The binder covers a mostly helical surface on a protein kinase from Eggerthella, of which the sequence here may be a single domain. A phenylalanine and nearby valines give this surface a hydrophobic patch, bordered by charged side chains and by loops with exposed backbone.

Target sequence: MSDFKEIAVRNRQNGVSGEQTGRDLFALSPNGPLEDVVEALAFAGFPPRDTIMGATQYSTSLYPGESEYTHRQVIIDKMKAVGYPANEVDDAVADIWRG

Starting minibinder, 92 residues: MSEEERFDEALERLAEEAERMSEEEALRALVEILRRFGRPELADRLERAYARAPGARRRFKRFLAGLGSVSEDFRELAIENFINYFEESAAQ

Folding the sequences together gives this model.
């Protein structure tokens, strides 16, 4: 858990995307929970799009036989719970998942 | 110097207290720590961005509480990242 935050902080400092950070977190610990991935990306200061992309990448790796849409509500709910503004989350979701 | 708090100790104490503070108390506390320990430019940036980024304020106390869960080597980096986030939000 703390390792997730530390990797995310370092990656953010080094200009690594949220998506690649999601890959790095899965390589470290492939057991979730997805909420901890969202928490770490938020703590590290990633903007909403990066947090969505990173959490989605992690989710896809964690559940390889499932649609990426299956767990999207968990990601959205956690992002709002950790304090991303709801309108920013909704806008990023619209950009990423509606095309 | 045995009675003087180090930067990391001040941040850890703030992290422990953050959930009991108002957002404005927490802002003043972090600004004071940053200025006291030689980071006045970060303190100035935080104050400006915080005033202009009301959406970012909601997660500030949660962020501060999280500083206790990372090692001291990552705390200032996390603060800088979070200030960058406020600045990005203020630019919108």
């Amino acid at each position: 858990m703390s390792d997730f935050k530390e990797i995310a902080v370092r990656n953010r400092q080094n200009g690594v995307s949220g998506e690649q950070t999601g890959r790095d977190l899965f390589a470290l610990s492939p057991n979730g929970p997805l909420e901890d991935v969202v928490e770490a990306l938020a703590f590290a200061g990633f903007p909403p799009r990066d947090t969505i992309m990173g959490a989605t990448q992690y989710s896809t790796s964690l559940y390889p036989g499932e649609s990426e849409y299956t767990h999207r509500q968990v990601i959205i709910d956690k992002m709002k719970a950790v304090g991303y503004p709801a309108n920013e989350v909704d806008d990023a979701v619209a950009d990423i998942w509606r095309g | 110097m045995s009675e003087e708090e180090r930067f990391d100790e001040a941040l850890e104490r703030l992290a422990e207290e953050a959930e009991r503070m108002s957002e404005e108390e927490a802002l003043r506390a972090l600004v004071e720590i940053l200025r006291r320990f030689g980071r006045p430019e970060l303190a100035d940036r935080l104050e400006r961005a915080y005033a202009r980024a009301p959406g970012a304020r909601r997660r500030f106390k949660r962020f501060l509480a999280g500083l206790g869960s990372v090692s001291e080597d990552f705390r200032e980096l996390a603060i800088e990242n979070f200030i960058n986030y406020f600045e990005e939000s203020a630019a919108q």

The binder meets this surface with helix 4, helix 5 and the loop between them. Its Phe63, Leu67, Val70 and Ala78 gather around target Phe43, while its Arg62 and Glu88 form salt bridges with target Glu39 and Arg12, respectively.

All structures and binding effects here come from computation, not measurement. Each mutant is built on the best design so far, the incumbent, and is compared with it.

## Mutant 1: R58K and S69I

R58K and S69I in the binder are together expected to lower affinity for the target. Both lie in helix 4. Lys58 settles against target Gly83, which arginine only grazes. Ile69 leans on target Ser2 but gives up the serine's hydrogen bond to target Lys5, a plausible cost of replacing a hydroxyl with hydrocarbon. The starting design remains the incumbent.

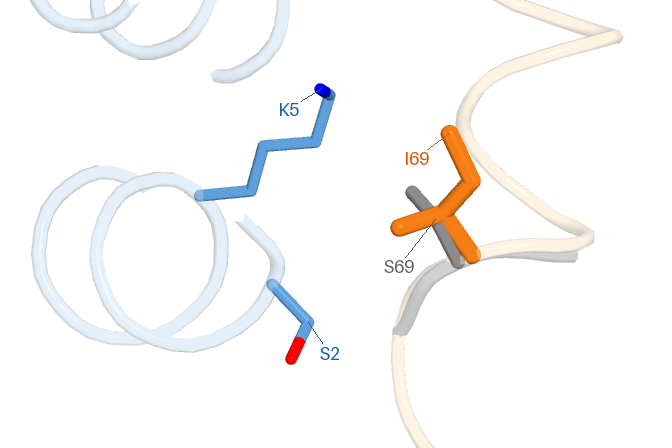
S69I is shown beside target Ser2 and Lys5, with the old side chain gray, the new one orange and target residues blue. Here and below, any dashes link polar atoms that lie close in one sampled model; some don't hold up in repeat predictions, and the text doesn't count them.

## Mutant 2: R58K

Following R58K alone, the target is predicted to be bound about as well as by the incumbent. The positive charge stays, and a marginal touch on target Gly83 gives way to no lasting contact. This points to S69I as the likelier cause of the previous loss. The swap is not kept.

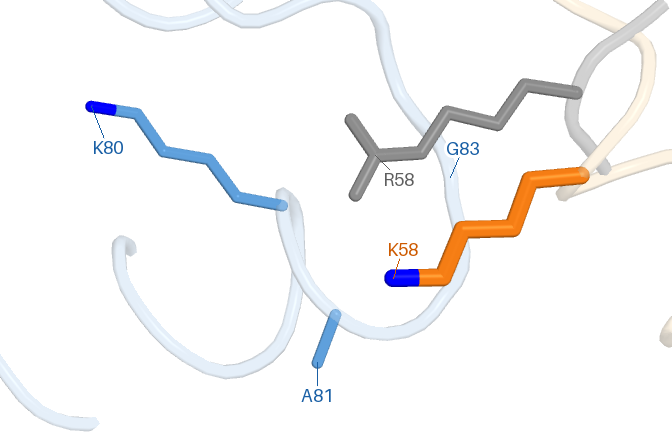
R58K is shown with target Lys80, Ala81 and Gly83.

## Mutant 3: S69D

The computed outcome of S69D for engagement of the target is an improvement. Where serine offers target Lys5 a hydrogen bond, aspartate lies against the lysine and forms a salt bridge. Pairing opposite charges probably accounts for the gain. This mutant becomes the incumbent.

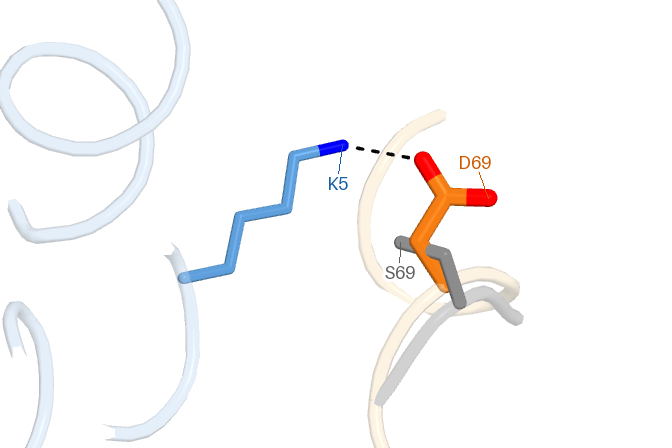
S69D is shown with target Lys5.

## Mutant 4: G55Y and R62Y

With G55Y and R62Y, the modelled association with the target seems to deteriorate. On helix 4, Tyr55 gains packing against target Pro85. Tyr62 still touches target Val82 and removes a positive charge from beside target Lys78, but it forfeits the salt bridge to target Glu39. That loss may outweigh the benefits, though neither swap is tested alone. Both are dropped.

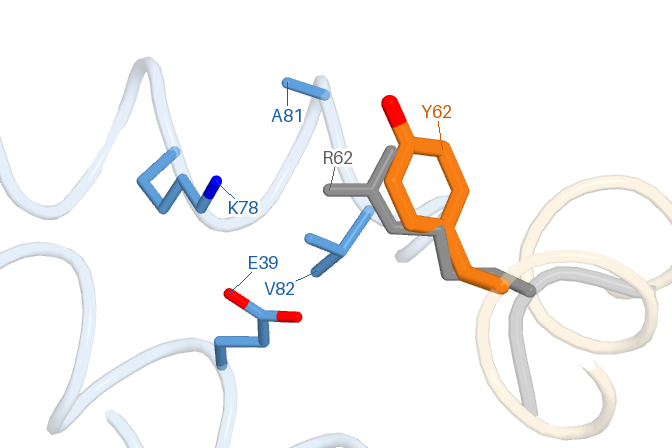
R62Y is shown with target Glu39, Lys78, Ala81 and Val82.

## Mutant 5: G66I and Y85V

G66I and Y85V are expected to lower affinity sharply. The mutant cannot be placed reliably on the target, so only the old contacts offer clues. Gly66 in helix 4 skims target Lys5 and Phe43, where isoleucine may not fit. Tyr85 in helix 5 covers target Gly45, Phe46 and Pro47, which valine may be too short to reach. The incumbent stands.

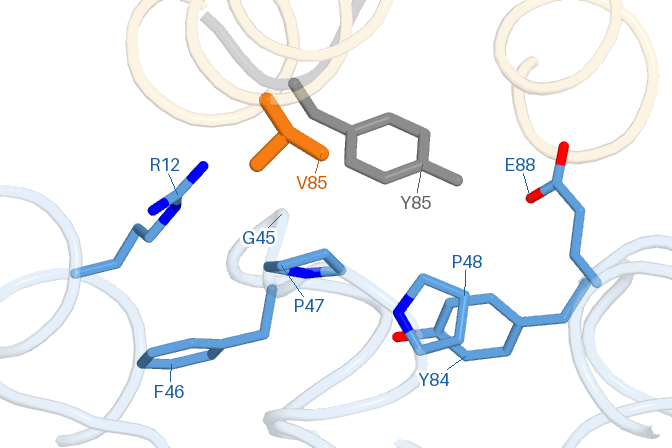
Y85V is laid onto the earlier design's pose, near target Arg12, Gly45, Phe46 and Pro47.

## Mutant 6: L67Q and A78G

Following L67Q and A78G, the target is predicted to be bound far more weakly than by the incumbent. Leu67 and Ala78 press on target Phe43 from helices 4 and 5, and Ala78 also meets target Val9. Gln67 only brushes the ring, and Gly78 keeps just a trace of contact with the valine. Thinner hydrophobic packing probably explains the loss, despite a new backbone hydrogen bond between binder Asp69 and target Ser2. Neither swap is kept.

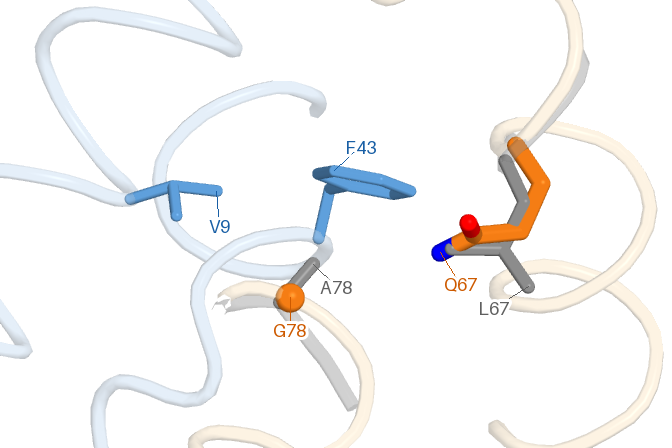
A78G and L67Q are shown with target Val9 and Phe43.

## Mutant 7: F63G and D69V

The computed outcome of F63G and D69V is a large loss of engagement. No dependable bound structure emerges. Glycine removes the ring that rests on target Phe43 and may loosen helix 4, while valine cannot form a salt bridge with target Lys5. Either could contribute, and the incumbent is unchanged.

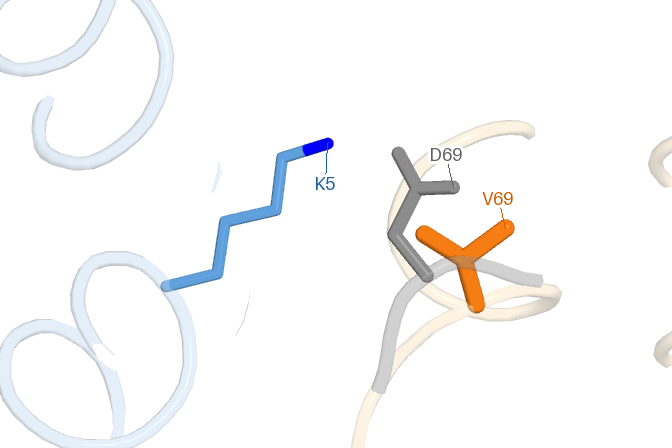
D69V is laid onto the earlier design's pose, beside target Lys5.

## Mutant 8: S71R and L77I

With S71R and L77I, the modelled association seems to improve. In the binder's loop, Arg71 keeps the backbone hydrogen bond to target Glu6, trades the serine's side-chain hydrogen bond for a salt bridge, and lies along target Met1 and Glu6. In helix 5, Ile77 retains the leucine's contact with target Gln13 and adds Val9.

Elsewhere, binder Arg58 gains contact with target Gly83, and binder Asn81 loses contact with target Gln13. The benefit could come from charge pairing, packing or both. The two swaps pass into the new incumbent.

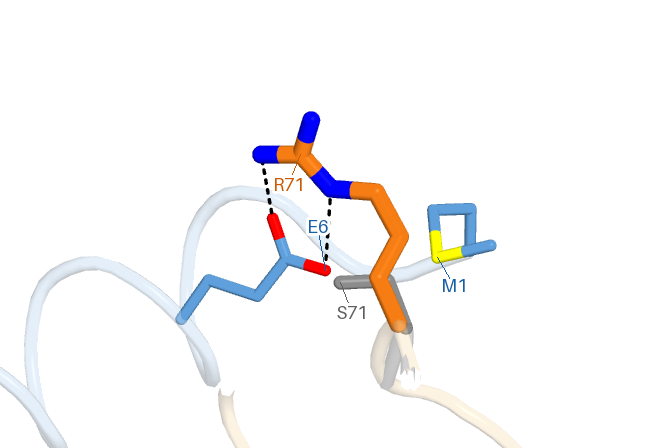
S71R is shown with target Met1 and Glu6.

## Mutant 9: F63Y and R71G

F63Y and R71G are expected to lower affinity for the target. Tyr63 meets target Phe43 as phenylalanine does. Gly71 preserves the backbone hydrogen bond to target Glu6 but loses the arginine's salt bridge and packing, and binder Asp69 no longer packs against target Lys5. The missing arginine is the more visible explanation, although the added hydroxyl could also cost something. Both swaps are discarded.

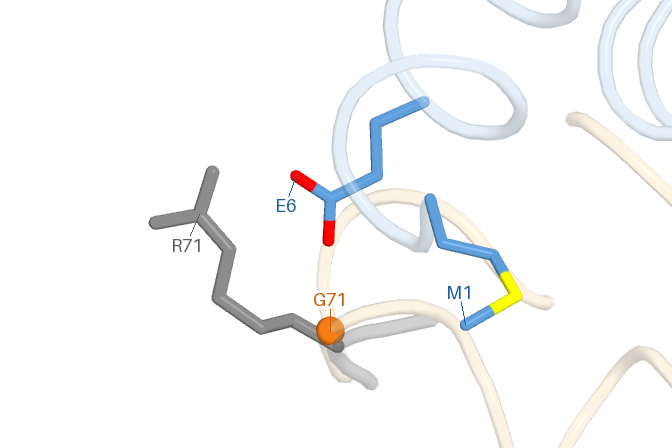
R71G is shown with target Met1 and Glu6.

## Mutant 10: L67F

Following L67F, the target is predicted to be bound less well than by the incumbent. Both side chains rest against target Phe43, so the contacts do not explain the difference. Perhaps the larger, flat ring fits this space less comfortably. Leu67 stays.

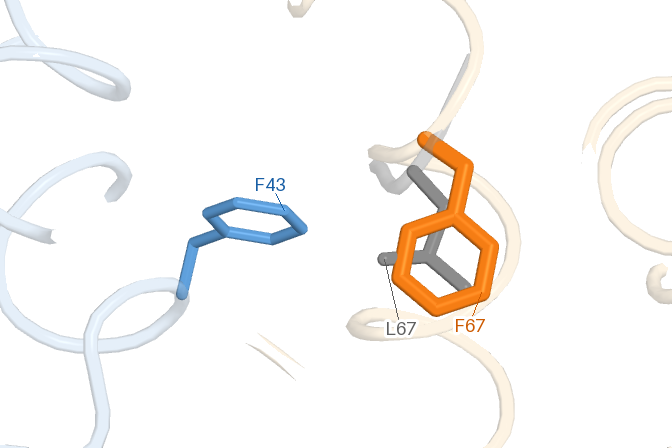
L67F is shown with target Phe43.

## Mutant 11: Y50W and R58S

The computed outcome of Y50W and R58S is better engagement. Position 50, in helix 3, makes no persistent target contact with either ring. Ser58 keeps the packing against target Gly83 and adds a hydrogen bond to its backbone, a job well suited to a short polar side chain. That bond is a plausible reason, but an indirect effect of Trp50 cannot be excluded. This mutant takes over as the incumbent.

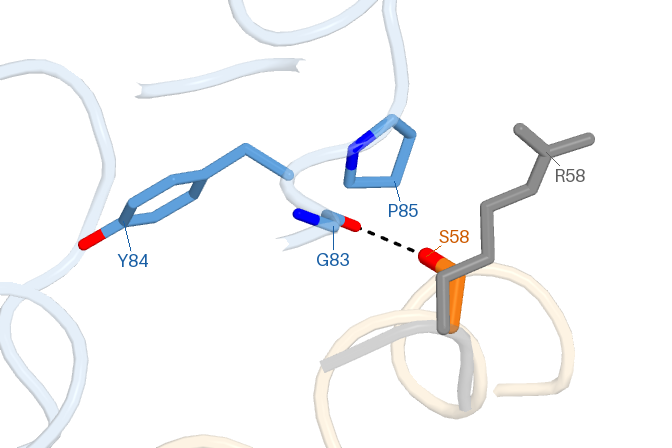
R58S is shown with target Gly83, Tyr84 and Pro85.

## Mutant 12: Y85L

With Y85L, the modelled association seems to hold. Leucine maintains the tyrosine's contact with target Gly45 and lets go of Pro47. An aromatic ring therefore appears dispensable here when another sizeable hydrophobic group takes its place. With no clear gain, the incumbent keeps Tyr85.

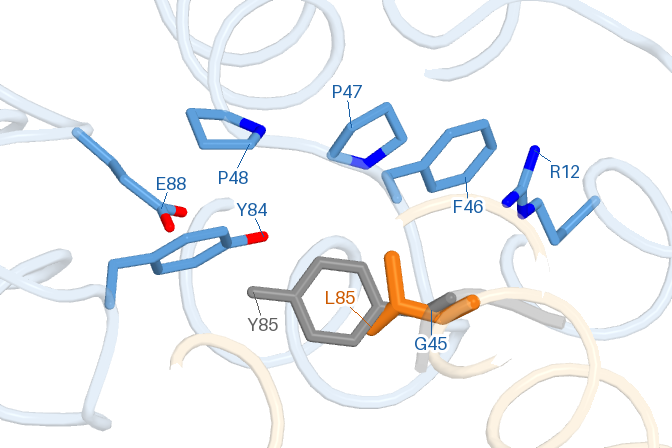
Y85L is shown with target residues including Gly45, Phe46 and Pro47.

## Mutant 13: Y85Q and E88Q

Y85Q and E88Q, both in helix 5, are expected to lower affinity. Gln85 touches target Pro47 but no longer Gly45. Each glutamine forms a hydrogen bond to target Arg12, while the salt bridge from binder Glu88 disappears. Neutral amides may be poor substitutes for that charge pair, for the tyrosine's packing, or for both. The incumbent stands.

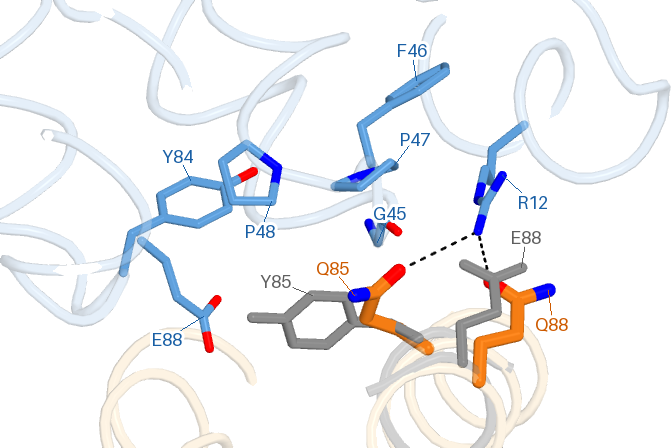
Y85Q and E88Q are shown with target residues including Arg12, Gly45 and Pro47.

## Mutant 14: L67K

Following L67K, the target is predicted to be bound far worse than by the incumbent. Lysine scarcely touches target Phe43, on which leucine packs. It also brings a charge into a hydrophobic cluster, where shedding water is likely to be costly. As a single swap, it shows how sensitive position 67 is in its own right. Leucine is retained.

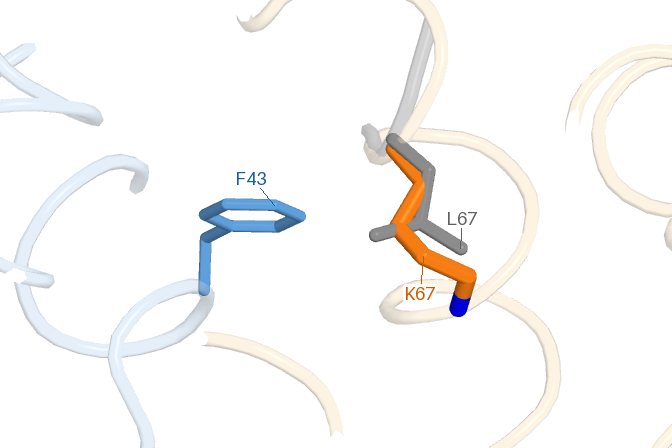
L67K is shown with target Phe43.

## Mutant 15: G55I and R59Y

The computed outcome of G55I and R59Y is a loss of engagement. Ile55 adds packing on target Pro85 and Glu88. Further along helix 4, Tyr59 keeps contact with target Ala42 and Gly83 and exchanges Tyr84 for Phe43 and Val82. However, it lacks the arginine's hydrogen bonds to the backbone of target Ala42 and Phe46. The new packing may fail to repay those bonds, or bulk at position 55 may itself be unwelcome. Neither swap goes forward.

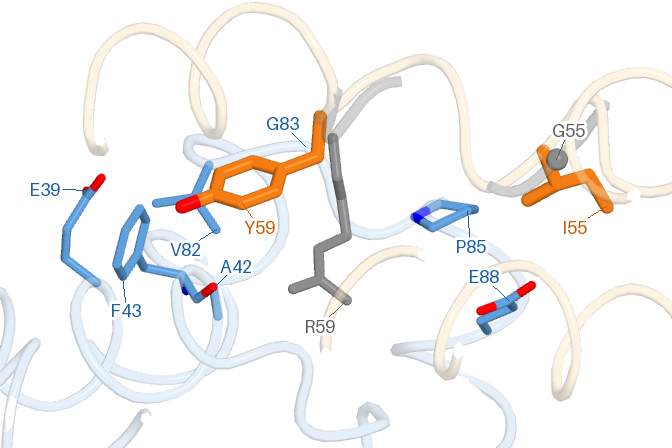
R59Y and G55I are shown with target residues including Ala42, Phe43, Gly83 and Pro85.

## Mutant 16: L67F and R71D

With L67F and R71D, the modelled association seems to deteriorate. Phe67 still meets target Phe43. Asp71 keeps only the backbone hydrogen bond to target Glu6, losing the salt bridge and the packing on target Met1 and Glu6. An acid is an unlikely partner for glutamate, but L67F is already unfavorable alone, so the share due to R71D is uncertain. The incumbent is unchanged.

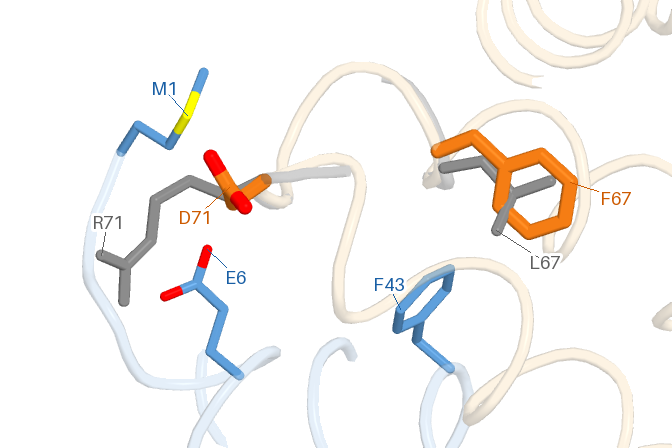
R71D and L67F are shown with target Met1, Glu6 and Phe43.

## Mutant 17: V70D and E88R

V70D and E88R are expected to lower affinity greatly, and the mutant has no reliable placement on the target. In the incumbent, loop residue Val70 nestles against target Lys5, Glu6 and Phe43, so aspartate would put a negative charge beside an acid and a hydrophobic ring. Arg88 would replace the salt bridge to target Arg12 with a like charge. Either change could be damaging, and neither is kept.

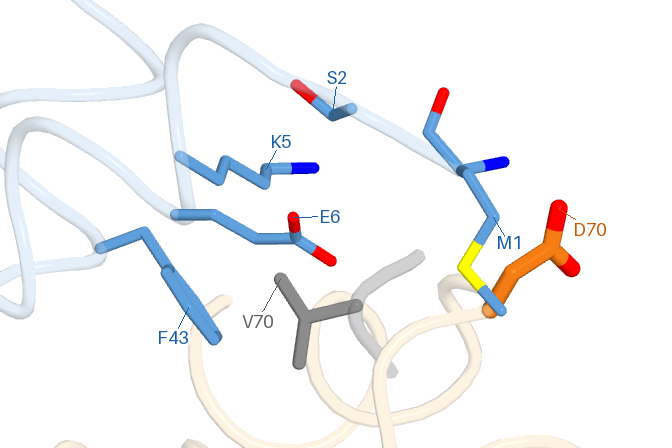
V70D is laid onto the earlier design's pose, near target Lys5, Glu6 and Phe43.

## The final design and what the target asks of it

The best design overall is mutant 11, which carries Y50W, R58S, S69D, S71R and L77I. It is predicted to bind far better than the starting design, and its interface is modelled with confidence.

Final sequence: MSEEERFDEALERLAEEAERMSEEEALRALVEILRRFGRPELADRLERAWARAPGARSRFKRFLAGLGDVREDFREIAIENFINYFEESAAQ

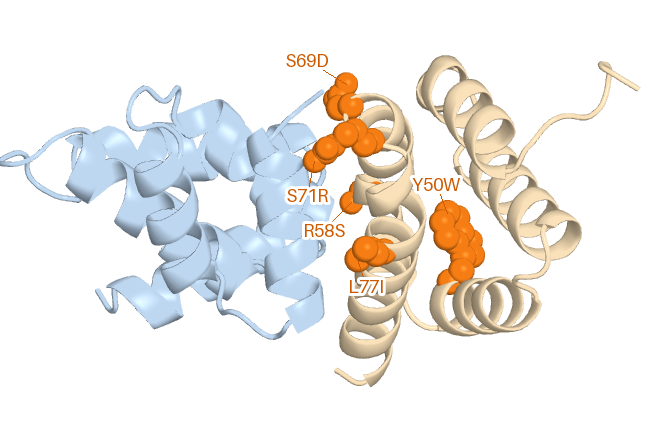
The whole final complex is shown with the target pale blue, the binder pale orange and the side chains that differ from the start as orange spheres.

The predictions favor a fitted hydrophobic cluster around target Phe43, supplied by binder Phe63, Leu67, Val70 and Ala78, with Ile77 extending it over target Val9. The evidence is cleanest at position 67, where leucine is preferred to phenylalanine and strongly preferred to lysine. At position 85, against the target's Gly45 loop, tyrosine and leucine serve about equally.

Around this cluster, they favor complementary charges: binder Asp69 for target Lys5, Arg71 for target Glu6, Arg62 for target Glu39 and Glu88 for target Arg12. Of these, only Asp69 is supported by a single swap. The favored design also offers hydrogen bonds to exposed target backbone through Ser58, Arg59 and the untested Asn81.

The changes to avoid, on these predictions, are charged or polar side chains in the hydrophobic cluster, glycines that hollow it out, and swaps that neutralize or reverse the surrounding salt bridges. Added bulk at binder Gly55 or Gly66 also calls for caution, though it is only tried alongside other swaps.